# Substitutions in a minibinder against a zinc-ribbon domain-containing protein

The target is a zinc-ribbon domain-containing protein from Eubacteriales.

Target sequence: MEFIKNISEKAKDIGEKAKEITKKSGELVEVTKMRYEISKLEKIMVNNIEAIGELYYRKFKGEEALAEEIERLCQSTQAVEQDILNFKEQIDKLMPKPPVCPACNTQLPEEGKFCPNCGTKVIE

Starting binder sequence: NRRRRRIIEAVERELERSNDPRSQEVYIAIIGILEEDGSFDDDLIDFVLDEGFPPDVVRRLRRYVRQ

All structures and outcomes here are computed rather than measured, with each effect read from how a structure prediction model scores one interface against another.

## Binder helix 2 and the following loop

What does E36A do to the starting binder, the first parent? The mutant is inferior by the score and is set aside. In the parent, E36 of helix 2 rests against target F3 and forms a salt bridge with target K33. Alanine has neither the reach nor the charge for this, a plausible cause, although the mutant cannot be placed reliably on the target.

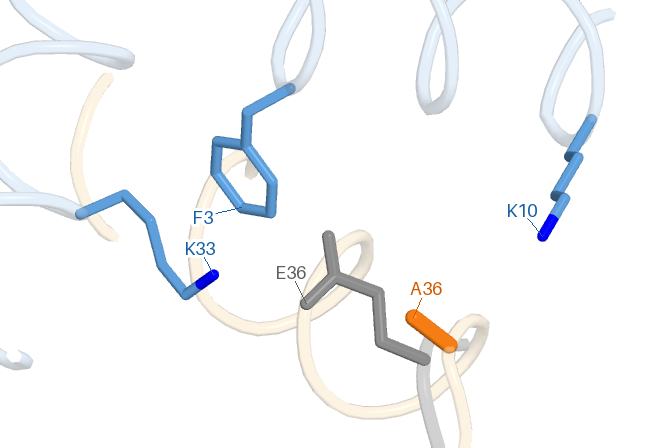
E36A is overlaid on the parent's pose, with the old side chain gray, the new one orange, and target F3, K10 and K33 blue. The close-ups each come from a single predicted structure, whose polar contacts are dashed; some don't hold up in repeat predictions, and the text doesn't count them.

How does the binder respond to I28V, which removes a methyl group from helix 2? Binding is predicted to improve greatly, and this mutant becomes the parent. I28 lies against target I7, I21 and V29; valine keeps I21 and V29 but exchanges I7 for A18. In helix 1, binder E12 gains a hydrogen bond to the backbone of target G15, while binder L15 and E16 settle against target K17. The smaller side chain may let the binder sit closer to this nonpolar patch.

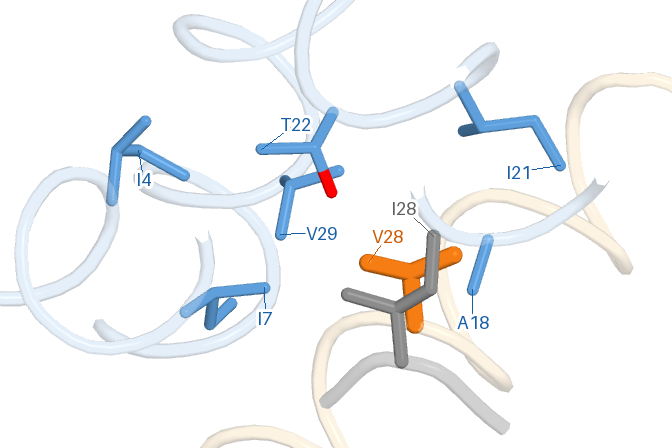
I28V is shown among target I4, I7, A18, I21, T22 and V29.

What follows from S39M, in the loop after helix 2? By the score it is far inferior, so serine stays. Both side chains only graze target Y36, and the local contacts do not explain the result. Elsewhere, binder E12 loses its hydrogen bond to target G15, binder I33 leaves target F3, and binder E35 loses its backbone hydrogen bond to target K10.

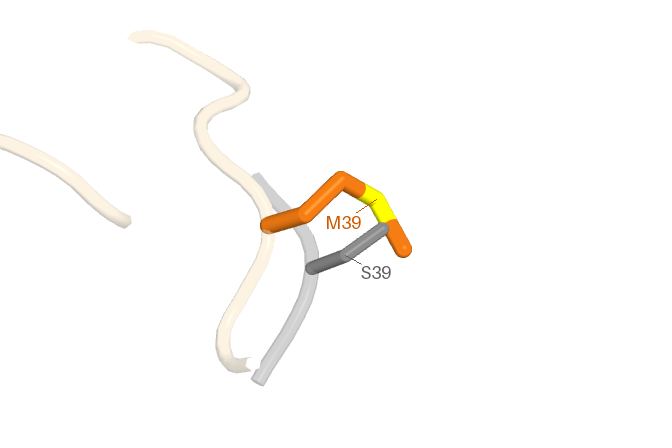
S39M is shown with no target residue near enough to draw.

How does E25L+E35L fare, with two glutamates of helix 2 replaced by leucine? The pair is predicted to improve binding and is carried forward. Binder E25 touches target S25 and L28, whereas L25 touches target L28 and V29, a plausibly better match of nonpolar surfaces. Binder position 35 keeps its packing and backbone hydrogen bond with target K10. Neither substitution is tested alone, so neither can take the credit.

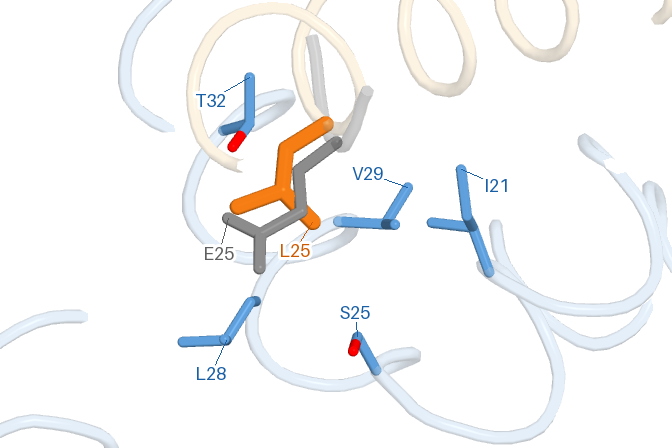
E25L appears with target I21, S25, L28, V29 and T32.

What happens with V28L in helix 2? This mutant is far inferior by the score, and valine is retained. V28 fits against target A18, I21 and V29, while the leucine version yields no dependable arrangement. Since isoleucine also trails valine, the site seems to have room only for a compact nonpolar side chain.

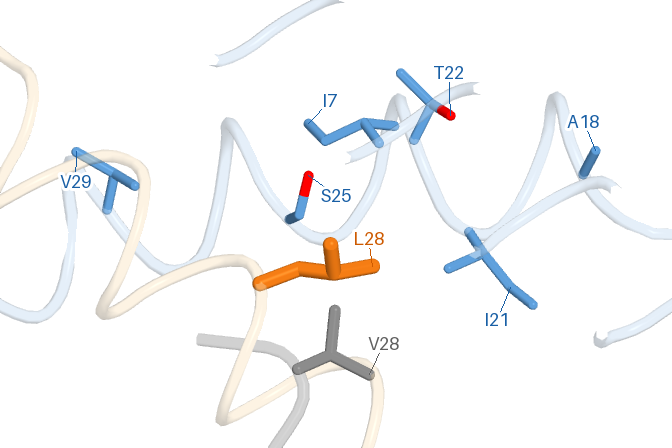
V28L is drawn with target I7, A18, I21, T22, S25 and V29.

## Contacts around binder helices 1 and 3

What is the effect of E12L+V26A, in helices 1 and 2? It is predicted to impair binding severely, and the parent stands. L12 still meets target I14 but cannot make glutamate's hydrogen bond to the target G15 backbone, and A26 gives up valine's contact with target T32. The binder shifts: its E9 reaches target I14, its I31 and L35 reach target A18, and its L15 leaves target K17 and A18. This mutant cannot separate the effects of its two substitutions.

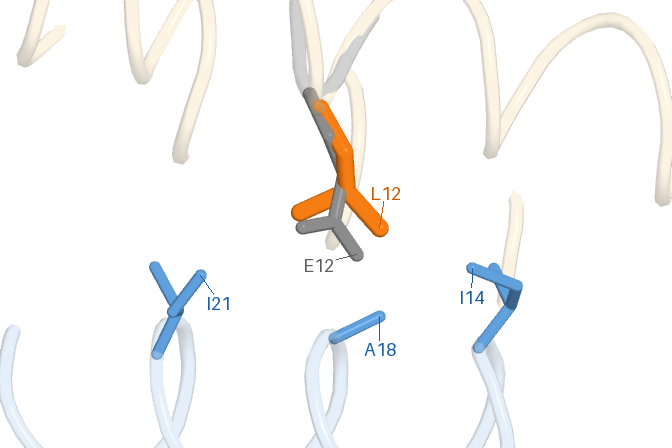
E12L is shown with target I14, A18 and I21, the old binder overlaid on the new pose.

And E12L alone? It is far inferior by the score and is dropped. Packing against target I14 survives, but the bond to target G15 is gone. Binder L25 and V26 also lose target V29 and T32, respectively, and binder L35 loses its backbone hydrogen bond to target K10. E12L thus suffices for a large penalty, perhaps because the glutamate's hydrogen bond helps align the whole binder.

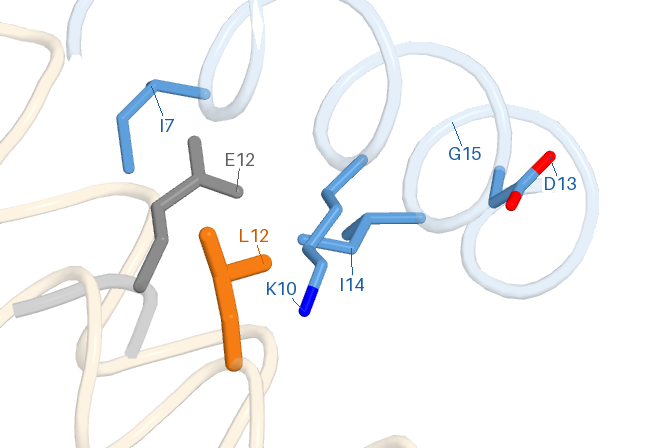
E12L appears beside target I7, K10, D13, I14 and G15.

How does D50N, which turns an acid into an amide in helix 3, compare with the parent? Binding is predicted to be greatly impaired, so D50 remains. The aspartate only brushes target S39, and the mutant's placement is uncertain. The lost charge might matter on this lysine-rich target, but the contacts offer no explanation.

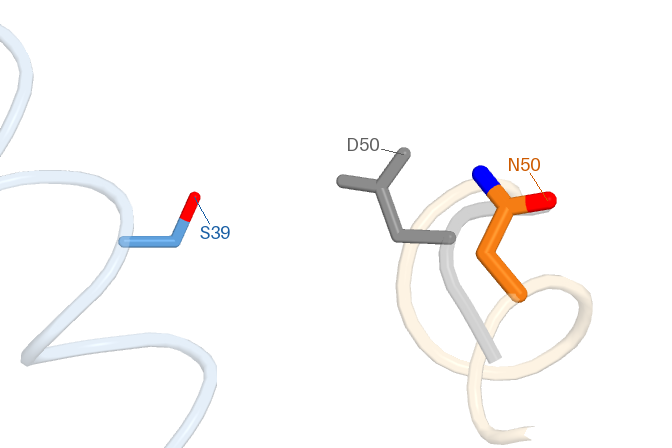
D50N is shown next to target S39.

What comes of shortening a helix 3 side chain with L44V? The mutant is superior by the score and becomes the parent. Leucine and valine both lie against target Y36, so no new partner accounts for the gain. The shorter side chain may simply fit the aromatic ring more comfortably.

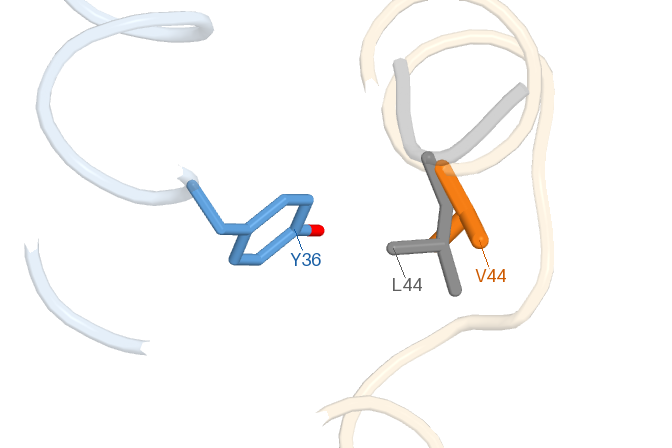
L44V is drawn with target Y36.

Where does L15F+E16D, in helix 1, rank? It is far inferior by the score, and neither substitution is kept. Binder L15 contacts target K17 and A18 and makes a backbone hydrogen bond to that lysine, which binder E16 also touches. The mutant has no trustworthy bound structure. The bulkier ring could crowd the site, or the shorter acid could fall short, but the two effects cannot be told apart.

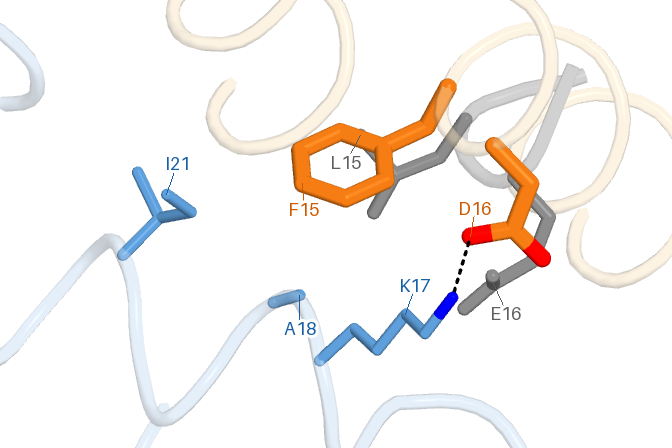
L15F+E16D appears with target K17, A18 and I21.

## Along binder helix 2

What does a branched nonpolar residue do at position 36, in E36V? It is predicted to impair binding strongly, and glutamate stays. In this parent, E36 touches target F3 without the earlier salt bridge. Valine might seem a reasonable partner for an aromatic ring, yet the mutant cannot be positioned with confidence. As with alanine, the loss of length or charge may be responsible.

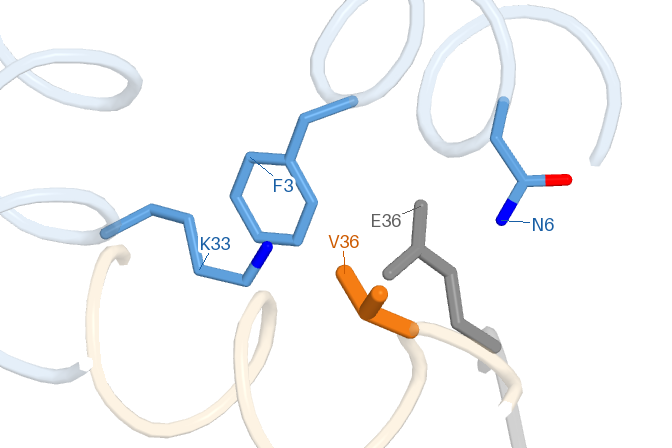
E36V is overlaid on the parent's pose near target F3, N6 and K33.

What if G32R puts a long, charged side chain where there is none? The result is far inferior by the score, leaving the parent unchanged. G32 makes only glancing contact with target F3, N6 and I7. Arginine forms hydrogen bonds to target S25 and the backbone of target T22, but the binder moves, and its E12, E16 and I33 lose their links to target G15, K17 and F3, respectively. Making room for arginine appears to cost more than the new bonds return.

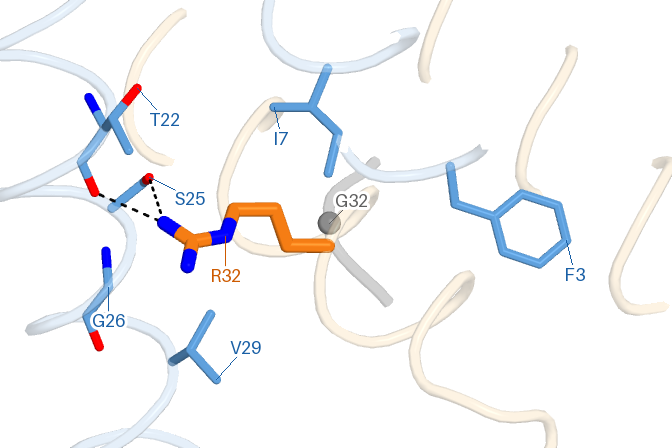
G32R is shown with target F3, I7, T22, S25, G26 and V29.

How does L25M compare? It is about level with the parent by the score, and leucine is kept. L25 contacts target L28 and V29, while methionine lies along target I21, S25 and L28. This stretch seems to accept either nonpolar side chain, trading one set of neighbors for another.

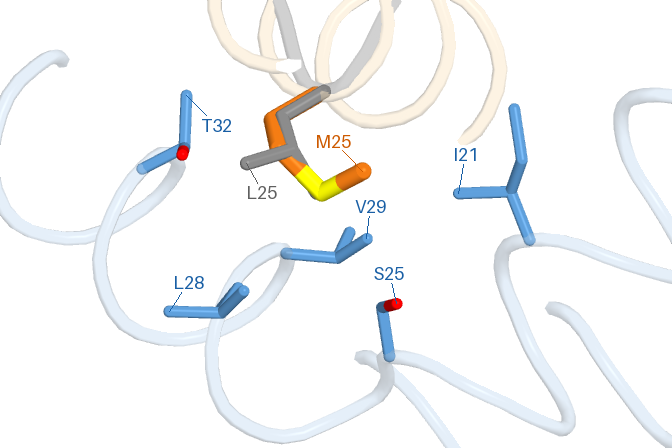
L25M appears among target I21, S25, L28, V29 and T32.

What is the result of removing a side chain altogether with E36G? Predicted binding is severely impaired, so E36 is retained. Glycine has no side chain to offer target F3 and tends to loosen helices, though the mutant's own contacts are too uncertain to read. Alanine, valine and glycine are all shorter than glutamate and uncharged, so which property matters remains open.

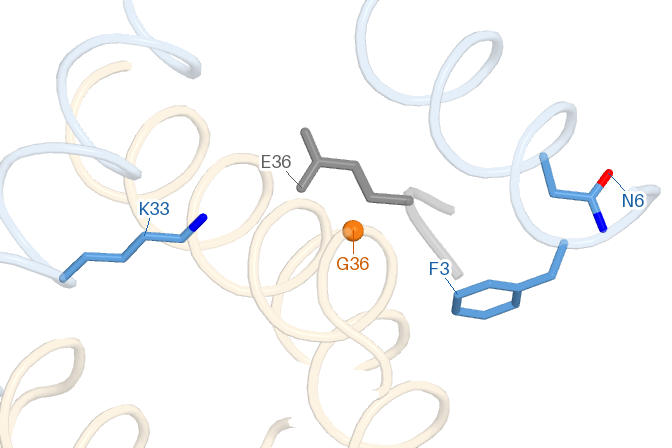
E36G is drawn with target F3, N6 and K33.

## The target surface from D13 to R35

How does R5Y+V28M, spanning helices 1 and 2, turn out? By the score it is far inferior, and it is discarded. In the parent, R5 forms a hydrogen bond to the backbone of target D13, and binder V28 nestles among target A18, I21 and V29. No reliable complex emerges for the mutant. Crowding by methionine would agree with the other results at position 28, but R5Y could also be the cause.

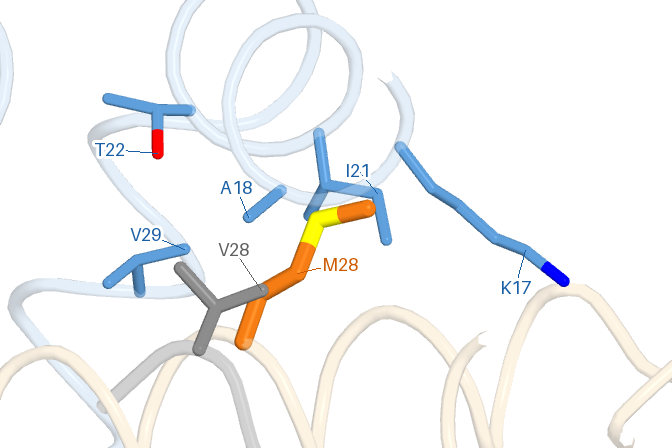
V28M is overlaid on the parent's pose with target K17, A18, I21, T22 and V29.

What does E12L do now that the parent carries V44? It is again predicted to impair binding greatly and is not kept. Binder E12 touches target I14 and bonds to the target G15 backbone, and this time the leucine mutant's position is unresolved. The repeated result suggests that this target loop needs a hydrogen-bonding partner as well as packing.

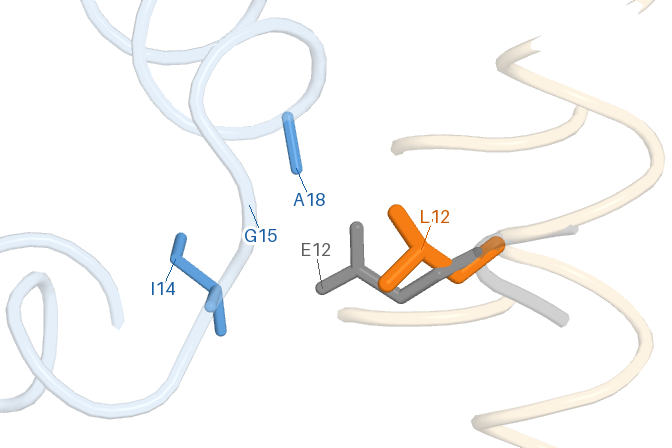
E12L is overlaid on the parent's pose beside target I14, G15 and A18.

What happens when E51F places an aromatic ring in helix 3? The mutant is far inferior by the score, so E51 stays. The glutamate forms a salt bridge with target R35. Phenylalanine can stack against arginine in principle, but no convincing bound arrangement appears here, which suggests that the charge pairing matters.

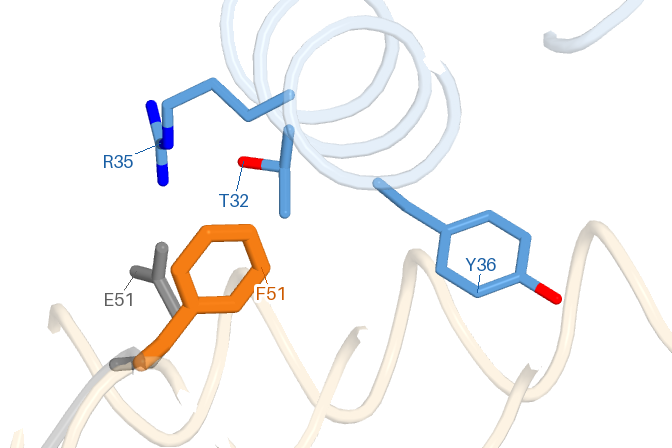
E51F is shown with target T32, R35 and Y36.

How does the binder take V26Q, a longer, polar side chain in helix 2? The substitution is predicted to impair binding sharply, and valine remains. V26 sits against target T32, which glutamine only skims, and neighboring binder L25 loses target V29. A compact nonpolar group probably suits the threonine's methyl better than a flexible amide does.

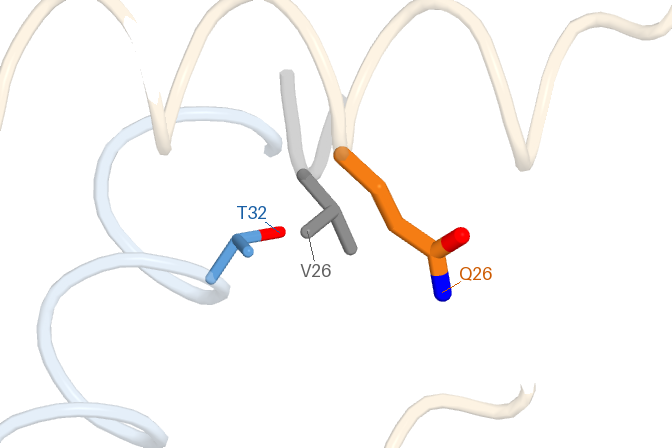
V26Q appears next to target T32.

## The interface as a whole

The best design carries E25L+I28V+E35L+L44V and is far superior to the start by the score, with a confidently predicted interface.

Final binder sequence: NRRRRRIIEAVERELERSNDPRSQLVYVAIIGILLEDGSFDDDVIDFVLDEGFPPDVVRRLRRYVRQ

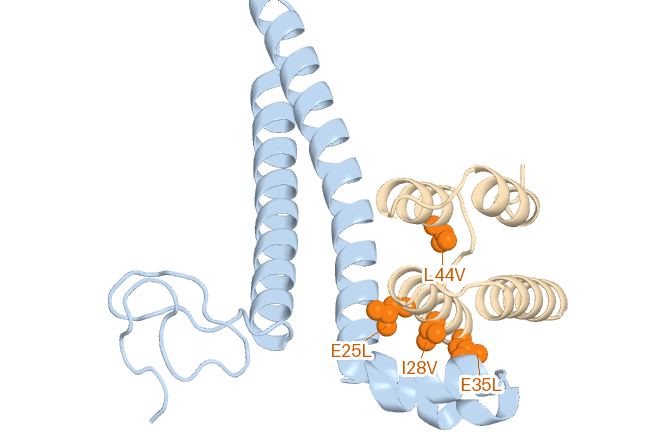
The whole final complex is shown with the target pale blue, the binder pale orange, and side chains that differ from the start as orange spheres.

The predictions favor a close-fitting, largely nonpolar face on binder helix 2. Position 28 does best as valine against target A18, I21 and V29, and position 26 as valine against target T32. Position 25 takes leucine or methionine beside target L28, while position 32 favors glycine over arginine. Binder L35, against target K10, is supported only together with L25. On helix 3, valine is preferred to leucine at position 44 against target Y36, which binder I33 and F47, both untested, also contact.

Around this core, the predictions favor keeping the binder's acids: E12 for the backbone of target G15, E36 beside target F3, and E51 opposite target R35. They also favor leaving the binder's L15 and E16 pair against target K17, and retaining binder S39 and D50 despite their faint contacts. The changes to avoid are extra bulk at binder positions 28 and 32, glutamine at 26, and uncharged replacements like those tried at 12, 36, 50 and 51.